Scientist: The binder covers a strand of the target, an OmpA-like domain-containing protein from Flavobacteriaceae, along with nearby helices and loops.

The target is: MYFDFDRYNIRKDAAVELAKILVAMEEYPEIVINIESHTDQRGSEEYNEILSAKRAASTRSWLIENGIAVERLTAKGYGESQPLINCNEGDCSDDDHQLNRRSVFLVQE

The starting 90-residue minibinder is: MKRLFAIFKRFRKAGYRVRFVFFDFPKGRSVLSLVDDKALIKAFRELLKGKRKYEITLRTRDGNILYILLEKDKNGNVSVYFLLSKRKSR

A model of the two together, with the target as the first chain:
């Protein structure tokens, strides 16, 4: 198994952020959210695709476990395939890599 | 409140999808507790009026700056970015 399960578990500081999303979805019951996860460009493409898919799924599972209906949430990982800053030539700072590591909540309704 | 949902519907009718972008900060505090729905609603309304970008800037107690950047992009999204930055003197 390639996966370090702790690397896609919801951190406590991220859970506070997710709680705000949960409250918003409860307040606006018609909202559907597509969850998209992205990594930086360090490591293999295959590893990052799997990691991002698990992170998106963990985020979706957290919201479902806290009461959001399953049909209101999708999850997809993009790995390193959609960078905001292209780091393929190795000239990125740590801050540049951080800008590629992100979660996107796309509002569909 | 219901104002925000009505705003999302207006963006959808105009061909935009609204998305919220959170960067993976190492060991940071939650910054969403600083976000005022009223300020977000005002920002969204400015984009509906025709602005392409709108910025909200907040200072945290530990000297960081939270940037909330709203922008219309070329792909038909209205993106809301939550960017926590250290002081600009770096």
């Amino acid at each position: 198994m390639y996966f370090d399960f702790d690397r896609y578990n919801i951190r406590k500081d991220a859970a506070v952020e997710l709680a705000k999303i949960l409250v918003a979805m409860e307040e606006y019951p018609e909202i559907v959210i597509n969850i998209e996860s992205h990594t930086d460009q360090r490591g293999s493409e295959e590893y990052n695709e799997i990691l991002s898919a698990k992170r998106a799924a963990s985020t979706r599972s957290w919201l479902i476990e806290n009461g959001i209906a399953v049909e209101r949430l999708t999850a997809k990982g993009y790995g390193e395939s959609q960078p905001l800053i292209n780091c393929n030539e190795g000239d990125c700072s740590d801050d540049d890599h951080q800008l590629n590591r992100r979660s996107v909540f796309l509002v569909q309704e | 409140m219901k104002r925000l949902f009505a705003i999302f519907k207006r963006f959808r009718k105009a061909g935009y999808r609204v998305r919220f972008v959170f960067f993976d900060f190492p060991k940071g505090r939650s910054v969403l507790s600083l976000v005022d729905d009223k300020a977000l609603i005002k920002a969204f309304r400015e984009l509906l009026k025709g602005k392409r970008k709108y910025e909200i800037t907040l200072r945290t107690r530990d000297g960081n700056i939270l940037y909330i950047l709203l922008e219309k992009d070329k792909n038909g999204n209205v993106s809301v970015y939550f960017l926590l930055s250290k002081r600009k003197s770096r």

Colleague: Its first strand pairs with that target strand from Ser103 to Val107, flanked by two binder helices. All structures and binding effects here are computational judgments from modelling, not measurements.

Scientist: Each mutant alters the parent, the best binder so far. What about Met1→Gln, Phe23→Tyr, Phe25→Leu and Ser33→Ala? Phe23 rests on target Leu84, Leu99 and Arg102, Phe25 hydrogen-bonds to target Arg11, and the others barely reach the target.

Colleague: Predicted affinity decreases, and no reliable pose emerges. Tyrosine's hydroxyl may sit poorly among leucines, but no swap is isolated.

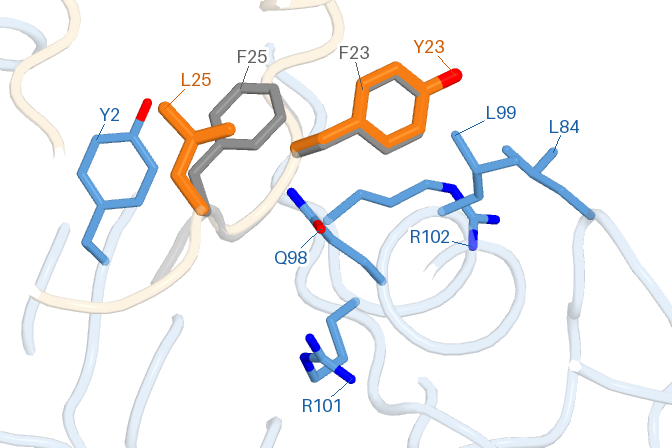
Phe23→Tyr and Phe25→Leu near target Leu84, Leu99 and Arg102, with old side chains gray, new ones orange and target residues blue. Here and below, any dashes link polar atoms that lie close in one sampled model; a bond that most other predictions lack is treated as absent in the text.

Scientist: And Met1→Leu alone? The methionine grazes target Glu27 and Tyr28.

Colleague: Predicted affinity is essentially unchanged, so the parent stays. Leucine meets Tyr28 and adds a backbone hydrogen bond, apparently to little effect.

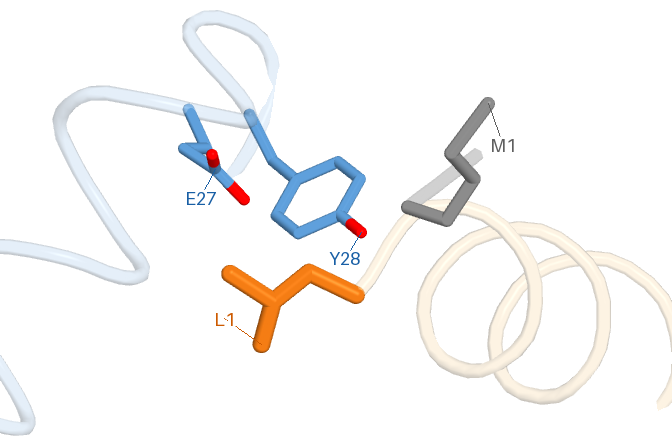
Met1→Leu beside target Glu27 and Tyr28.

Scientist: In the first helix, Arg12 lies against target Glu109. What does Arg12→His do?

Colleague: It increases predicted affinity and becomes the parent. Histidine contacts target Val107 and Gln108 and hydrogen-bonds to the Val107 backbone. A compact ring probably fits this strand end better than a long, flexible chain.

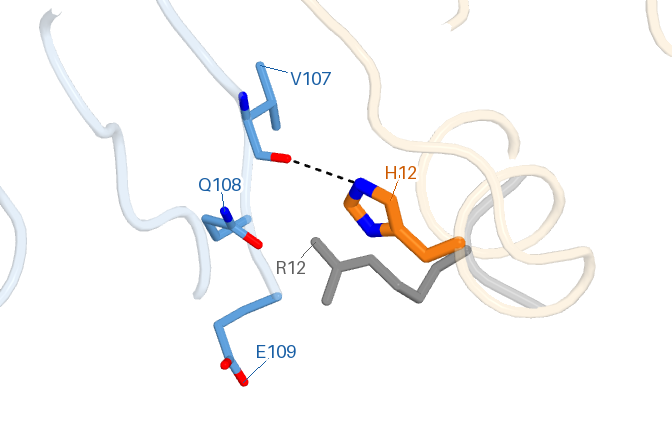
Arg12→His beside target Val107, Gln108 and Glu109.

Scientist: Take Lys2→Arg, Ala6→Gly, Arg29→Phe and Ser30→Glu. Lys2 touches target Tyr28, Ala6 has no stable partner, Arg29 brushes target Tyr2 and Glu17, and Ser30 hydrogen-bonds to Glu17.

Colleague: Predicted affinity increases, and all four carry forward. In a shifted pose, Arg2 forms a salt bridge with target Glu27, Gly6 hydrogen-bonds to Tyr28, and Phe29 covers target Ala14, Glu17 and Leu18. Binder Glu30 scarcely reaches Glu17. Charge pairing and burial of nonpolar surface could both contribute.

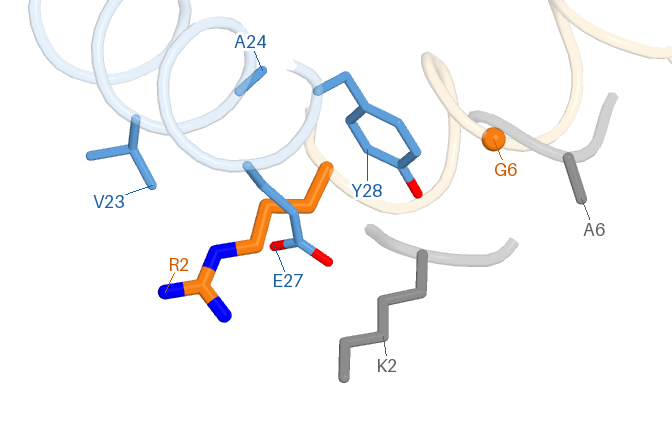
Lys2→Arg and Ala6→Gly near target Glu27 and Tyr28, with the old binder overlaid on the new pose.

Scientist: How about Phe22→Gly with Leu83→Ser? Phe22 pairs with target Ser103 and lies on Phe105, while Leu83 touches target Gln98.

Colleague: Predicted affinity decreases sharply, leaving no dependable pose. Both swaps remove hydrophobic bulk, and glycine may also loosen the pairing strand.

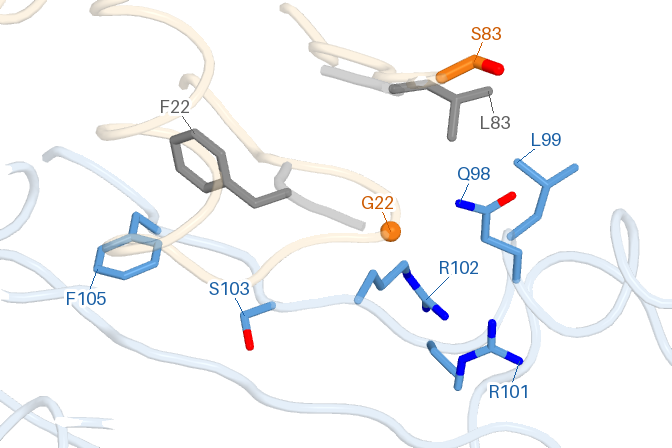
Phe22→Gly and Leu83→Ser overlaid on the parent's pose, near target Gln98, Ser103 and Phe105.

Scientist: And Arg19→Lys with Val21→Tyr? Arg19 lies across target Val104 and Leu106, and Val21 against Arg102 and Val104.

Colleague: There is a large decrease in predicted affinity, with the pose uncertain. Lysine keeps the charge, so crowding by tyrosine is plausible, but the swaps aren't separated.

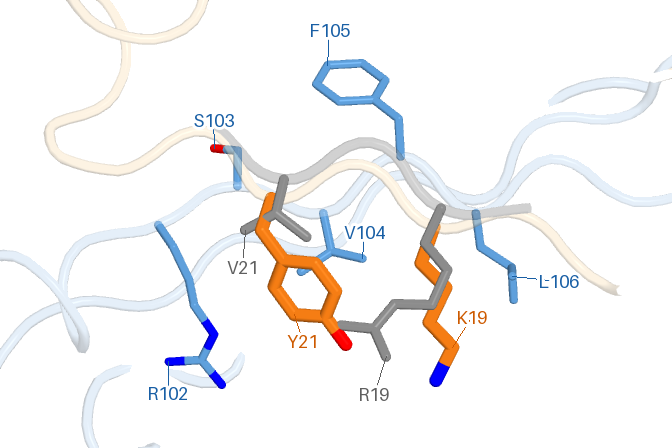
Arg19→Lys and Val21→Tyr near target Arg102, Val104 and Leu106.

Scientist: What about Arg3→Glu with His12→Phe? Arg3 has no lasting contact. His12 bonds to the target's Val107 backbone and touches Gln108 and Glu109.

Colleague: Predicted affinity increases, making this the parent. Phe12 gives up the hydrogen bond but spans target Ile31, Val107, Gln108 and Glu109. Glu3 still has no partner, so broader hydrophobic packing is the likelier cause, though unproven.

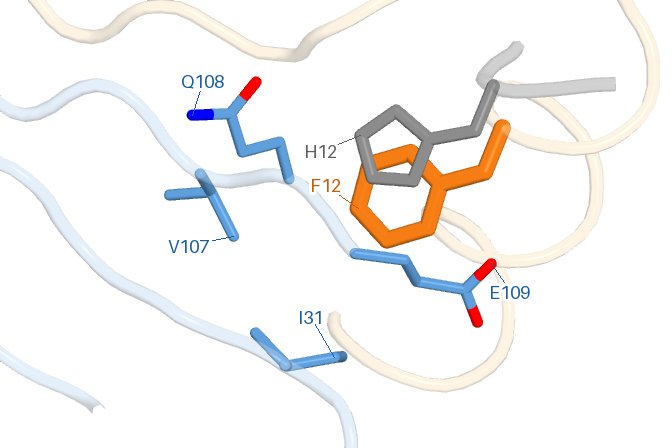
His12→Phe among target Ile31, Val107, Gln108 and Glu109.

Scientist: Val18 pairs backbones with target Val107. How does Val18→Ile fare?

Colleague: Predicted affinity decreases. The pairing survives, but the pose moves and binder Met1 leaves target Lys20, Ile21 and Ala24. Perhaps the extra carbon disturbs how the binder seats.

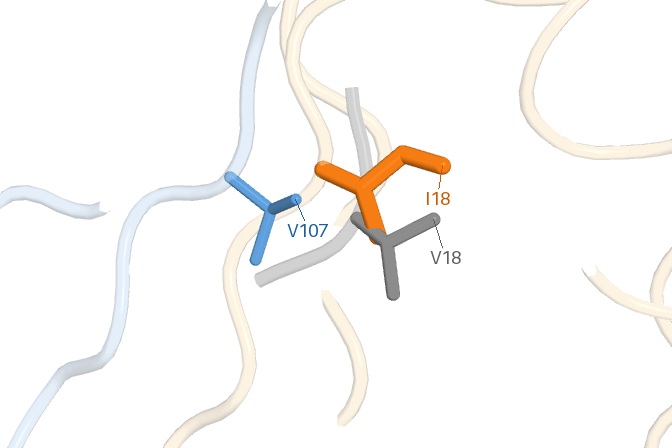
Val18→Ile beside target Val107.

Scientist: And Phe8→Met, where the ring also meets target Val107?

Colleague: That decreases predicted affinity. Methionine still reaches Val107, but binder Arg2 loses its packing on target Val23 and Ala24. The rigid ring may brace the first helix better.

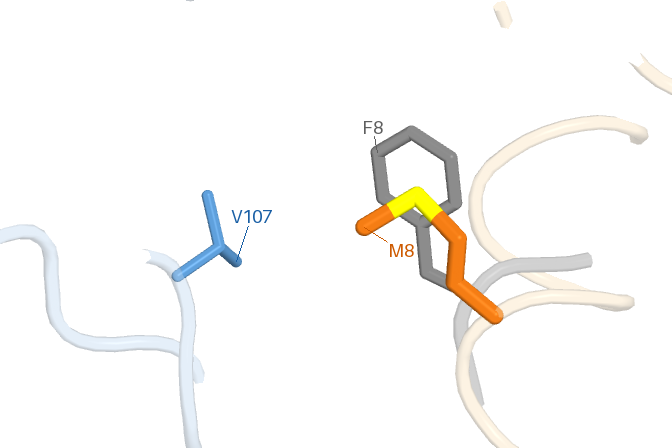
Phe8→Met beside target Val107.

Scientist: Consider Met1→Gln, Lys9→Tyr, Arg17→Tyr and Asn77→Trp. Met1 covers target Lys20, Ile21 and Ala24. Lys9 touches target Tyr28 and forms salt bridges with target Glu30 and Glu109. Arg17 contacts target Leu106 and Gln108, and Asn77 skims Leu106.

Colleague: Predicted affinity decreases steeply. Trp77 gains packing on Leu106, but Gln1 and Tyr9 lose steady contact and Tyr17 hardly touches. Leaving two target acids without their lysine is probably part of the cost.

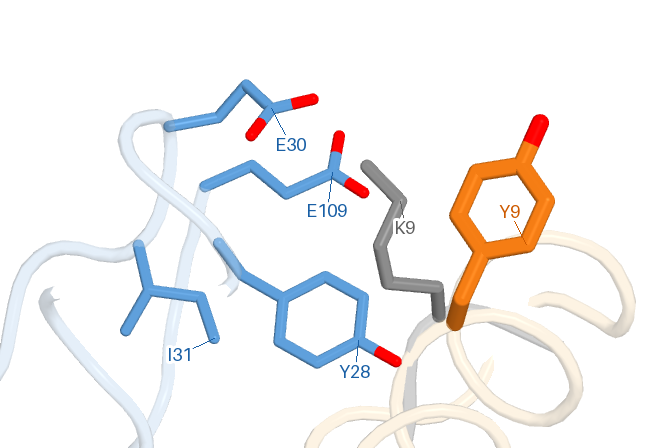
Lys9→Tyr near target Tyr28, Glu30 and Glu109.

Scientist: What about Arg2→Val? The arginine lies along target Val23 and Ala24 and pairs with Glu27.

Colleague: A decrease in predicted affinity follows. Valine touches all three and adds a backbone hydrogen bond to target Tyr28, but it cannot make the salt bridge, which suggests the charge matters.

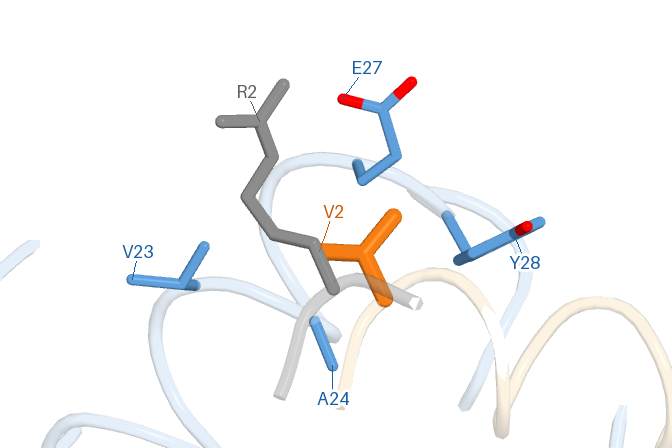
Arg2→Val beside target Val23, Ala24, Glu27 and Tyr28.

Scientist: Now take Phe5→Ala, Phe20→Trp, Asp24→His and Ser33→Gln. Phe5 nestles among target Ala24, Met25, Tyr28 and Ile31. Phe20 pairs with target Phe105, Asp24 has backbone and salt-bridge links to target Arg101, and Ser33 touches target Glu17.

Colleague: Predicted affinity decreases greatly. The pose shifts, Trp20 reaches target Ile21, and His24 gains hydrogen bonds to target Gln98 and Ser103. However, the salt bridge disappears, Ala5 barely makes contact and Gln33 has no steady partner. The additions apparently cannot offset those losses.

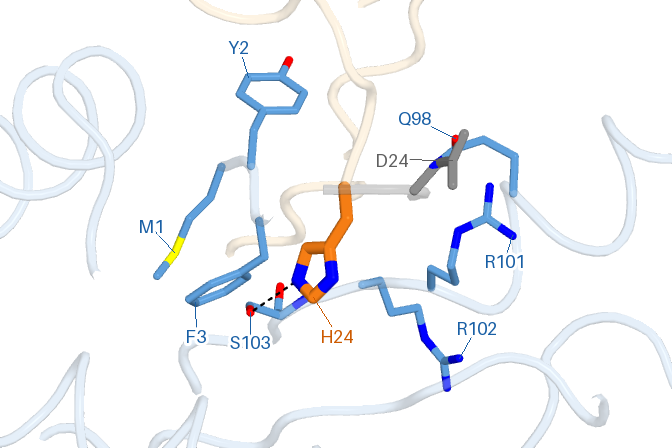
Asp24→His near target Gln98, Arg101, Arg102 and Ser103.

Scientist: And Phe5→Met alone, in that same pocket?

Colleague: Predicted affinity decreases. Methionine keeps target Tyr28 and Ile31 but misses Ala24 and Met25, and binder Met1 loses contacts too. Filling this pocket seems to take a broad ring.

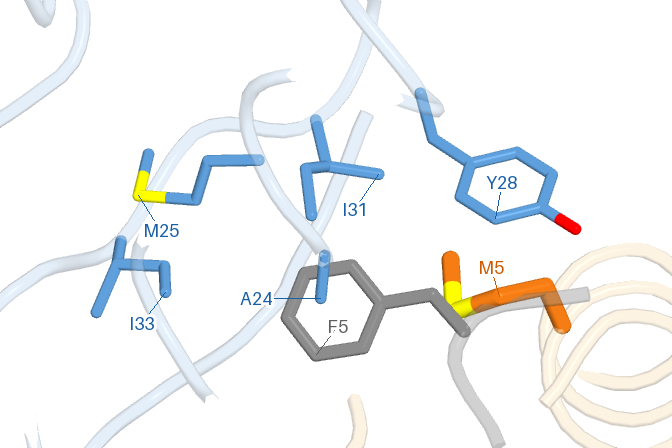
Phe5→Met among target Ala24, Met25, Tyr28 and Ile31.

Scientist: What of Met1→Glu, Phe23→Thr, Leu32→Ala and Leu84→Met? Met1 and Phe23 occupy the patches already described, Leu32 touches target Glu17, and binder Leu84 hydrogen-bonds through its backbone to target Gln98.

Colleague: They bring a large decrease in predicted affinity. The pose changes, Thr23 keeps target Leu99 but loses target Leu84 and Arg102, and Glu1 and Met84 make only glancing contact. Ala32 bonds to Glu17, but the Arg2 salt bridge breaks. Reduced hydrophobic coverage may contribute.

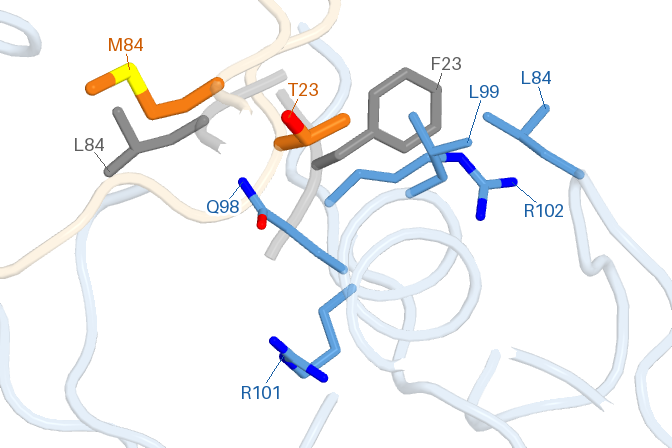
Phe23→Thr and Leu84→Met near target Leu84, Gln98, Leu99 and Arg102.

Scientist: And Gly6→Ala with Pro26→Asp? Gly6 brushes target Tyr28, and Pro26, in a loop, leans on target Arg55.

Colleague: Predicted affinity decreases sharply. Asp26 forms a salt bridge with Arg55, yet the pose shifts and Ala6 has no steady contact. Proline's stiffness or glycine's small size may matter, but the contacts don't settle it.

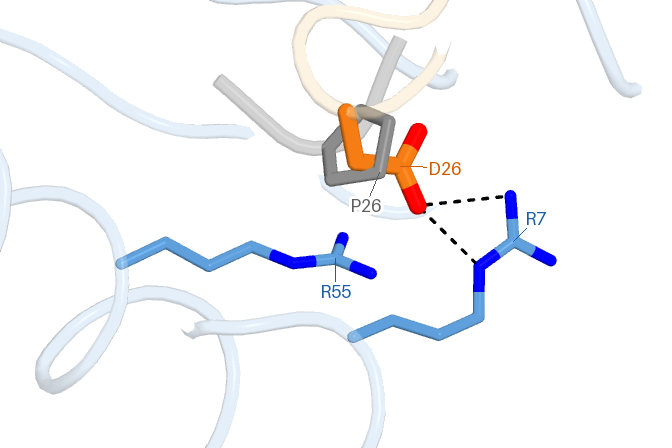
Pro26→Asp near target Arg7 and Arg55.

Scientist: How do Arg2→Tyr, Arg17→Lys, Phe23→Gln and Ser33→Lys fare? The old residues contact target Val23, Ala24 and Glu27; Leu106 and Gln108; Leu84, Leu99 and Arg102; and Glu17, respectively.

Colleague: Predicted affinity decreases greatly. Tyr2 keeps only Val23, both lysines barely reach the target, and Gln23 trades the leucine patch for a hydrogen bond to target Gln98. Lost charge pairing and nonpolar packing probably share the blame.

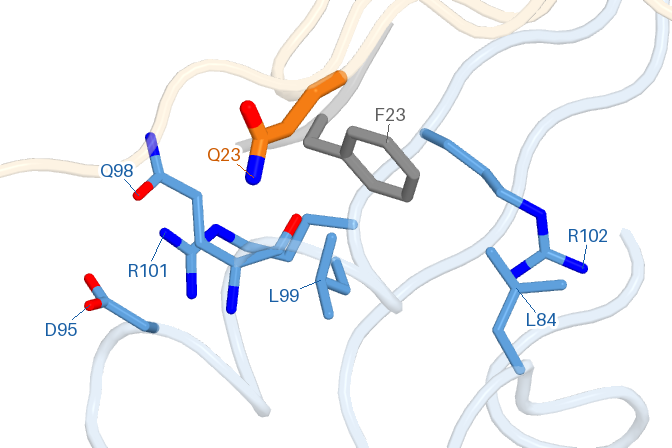
Phe23→Gln near target Leu84, Gln98, Leu99 and Arg102.

Scientist: Which design is best overall?

Colleague: The one carrying Lys2→Arg, Arg3→Glu, Ala6→Gly, Arg12→Phe, Arg29→Phe and Ser30→Glu. Its modelled interface is confident, and its predicted affinity is far above the start's.

Its sequence is: MRELFGIFKRFFKAGYRVRFVFFDFPKGFEVLSLVDDKALIKAFRELLKGKRKYEITLRTRDGNILYILLEKDKNGNVSVYFLLSKRKSR

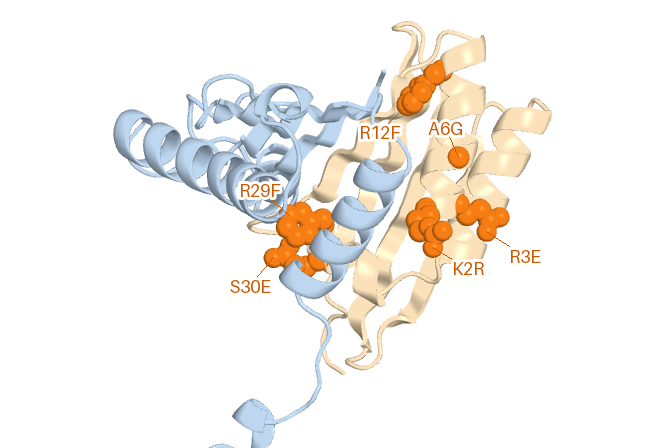
The final complex, with the target pale blue, the binder pale orange and side chains changed from the start as orange spheres.

Scientist: So what does this target want?

Colleague: The predictions favor a binder strand whose Val18, Phe20 and Phe22 pair with target Val107, Phe105 and Ser103. Beside it, they favor phenylalanines at binder positions 5, 8 and 12 over the nonpolar surface around target Ile31 and Val107, and a positive Arg2 facing target Glu27.

Combined swaps give weaker support for binder Phe23 on the target's leucines, Phe29 on target Ala14 and Leu18, Lys9 between target Glu30 and Glu109, and Asp24 against target Arg101. The predictions argue against shrinking those rings, enlarging binder Val18 or Val21, removing the charge pairs, or assuming that a new hydrogen bond repays lost packing.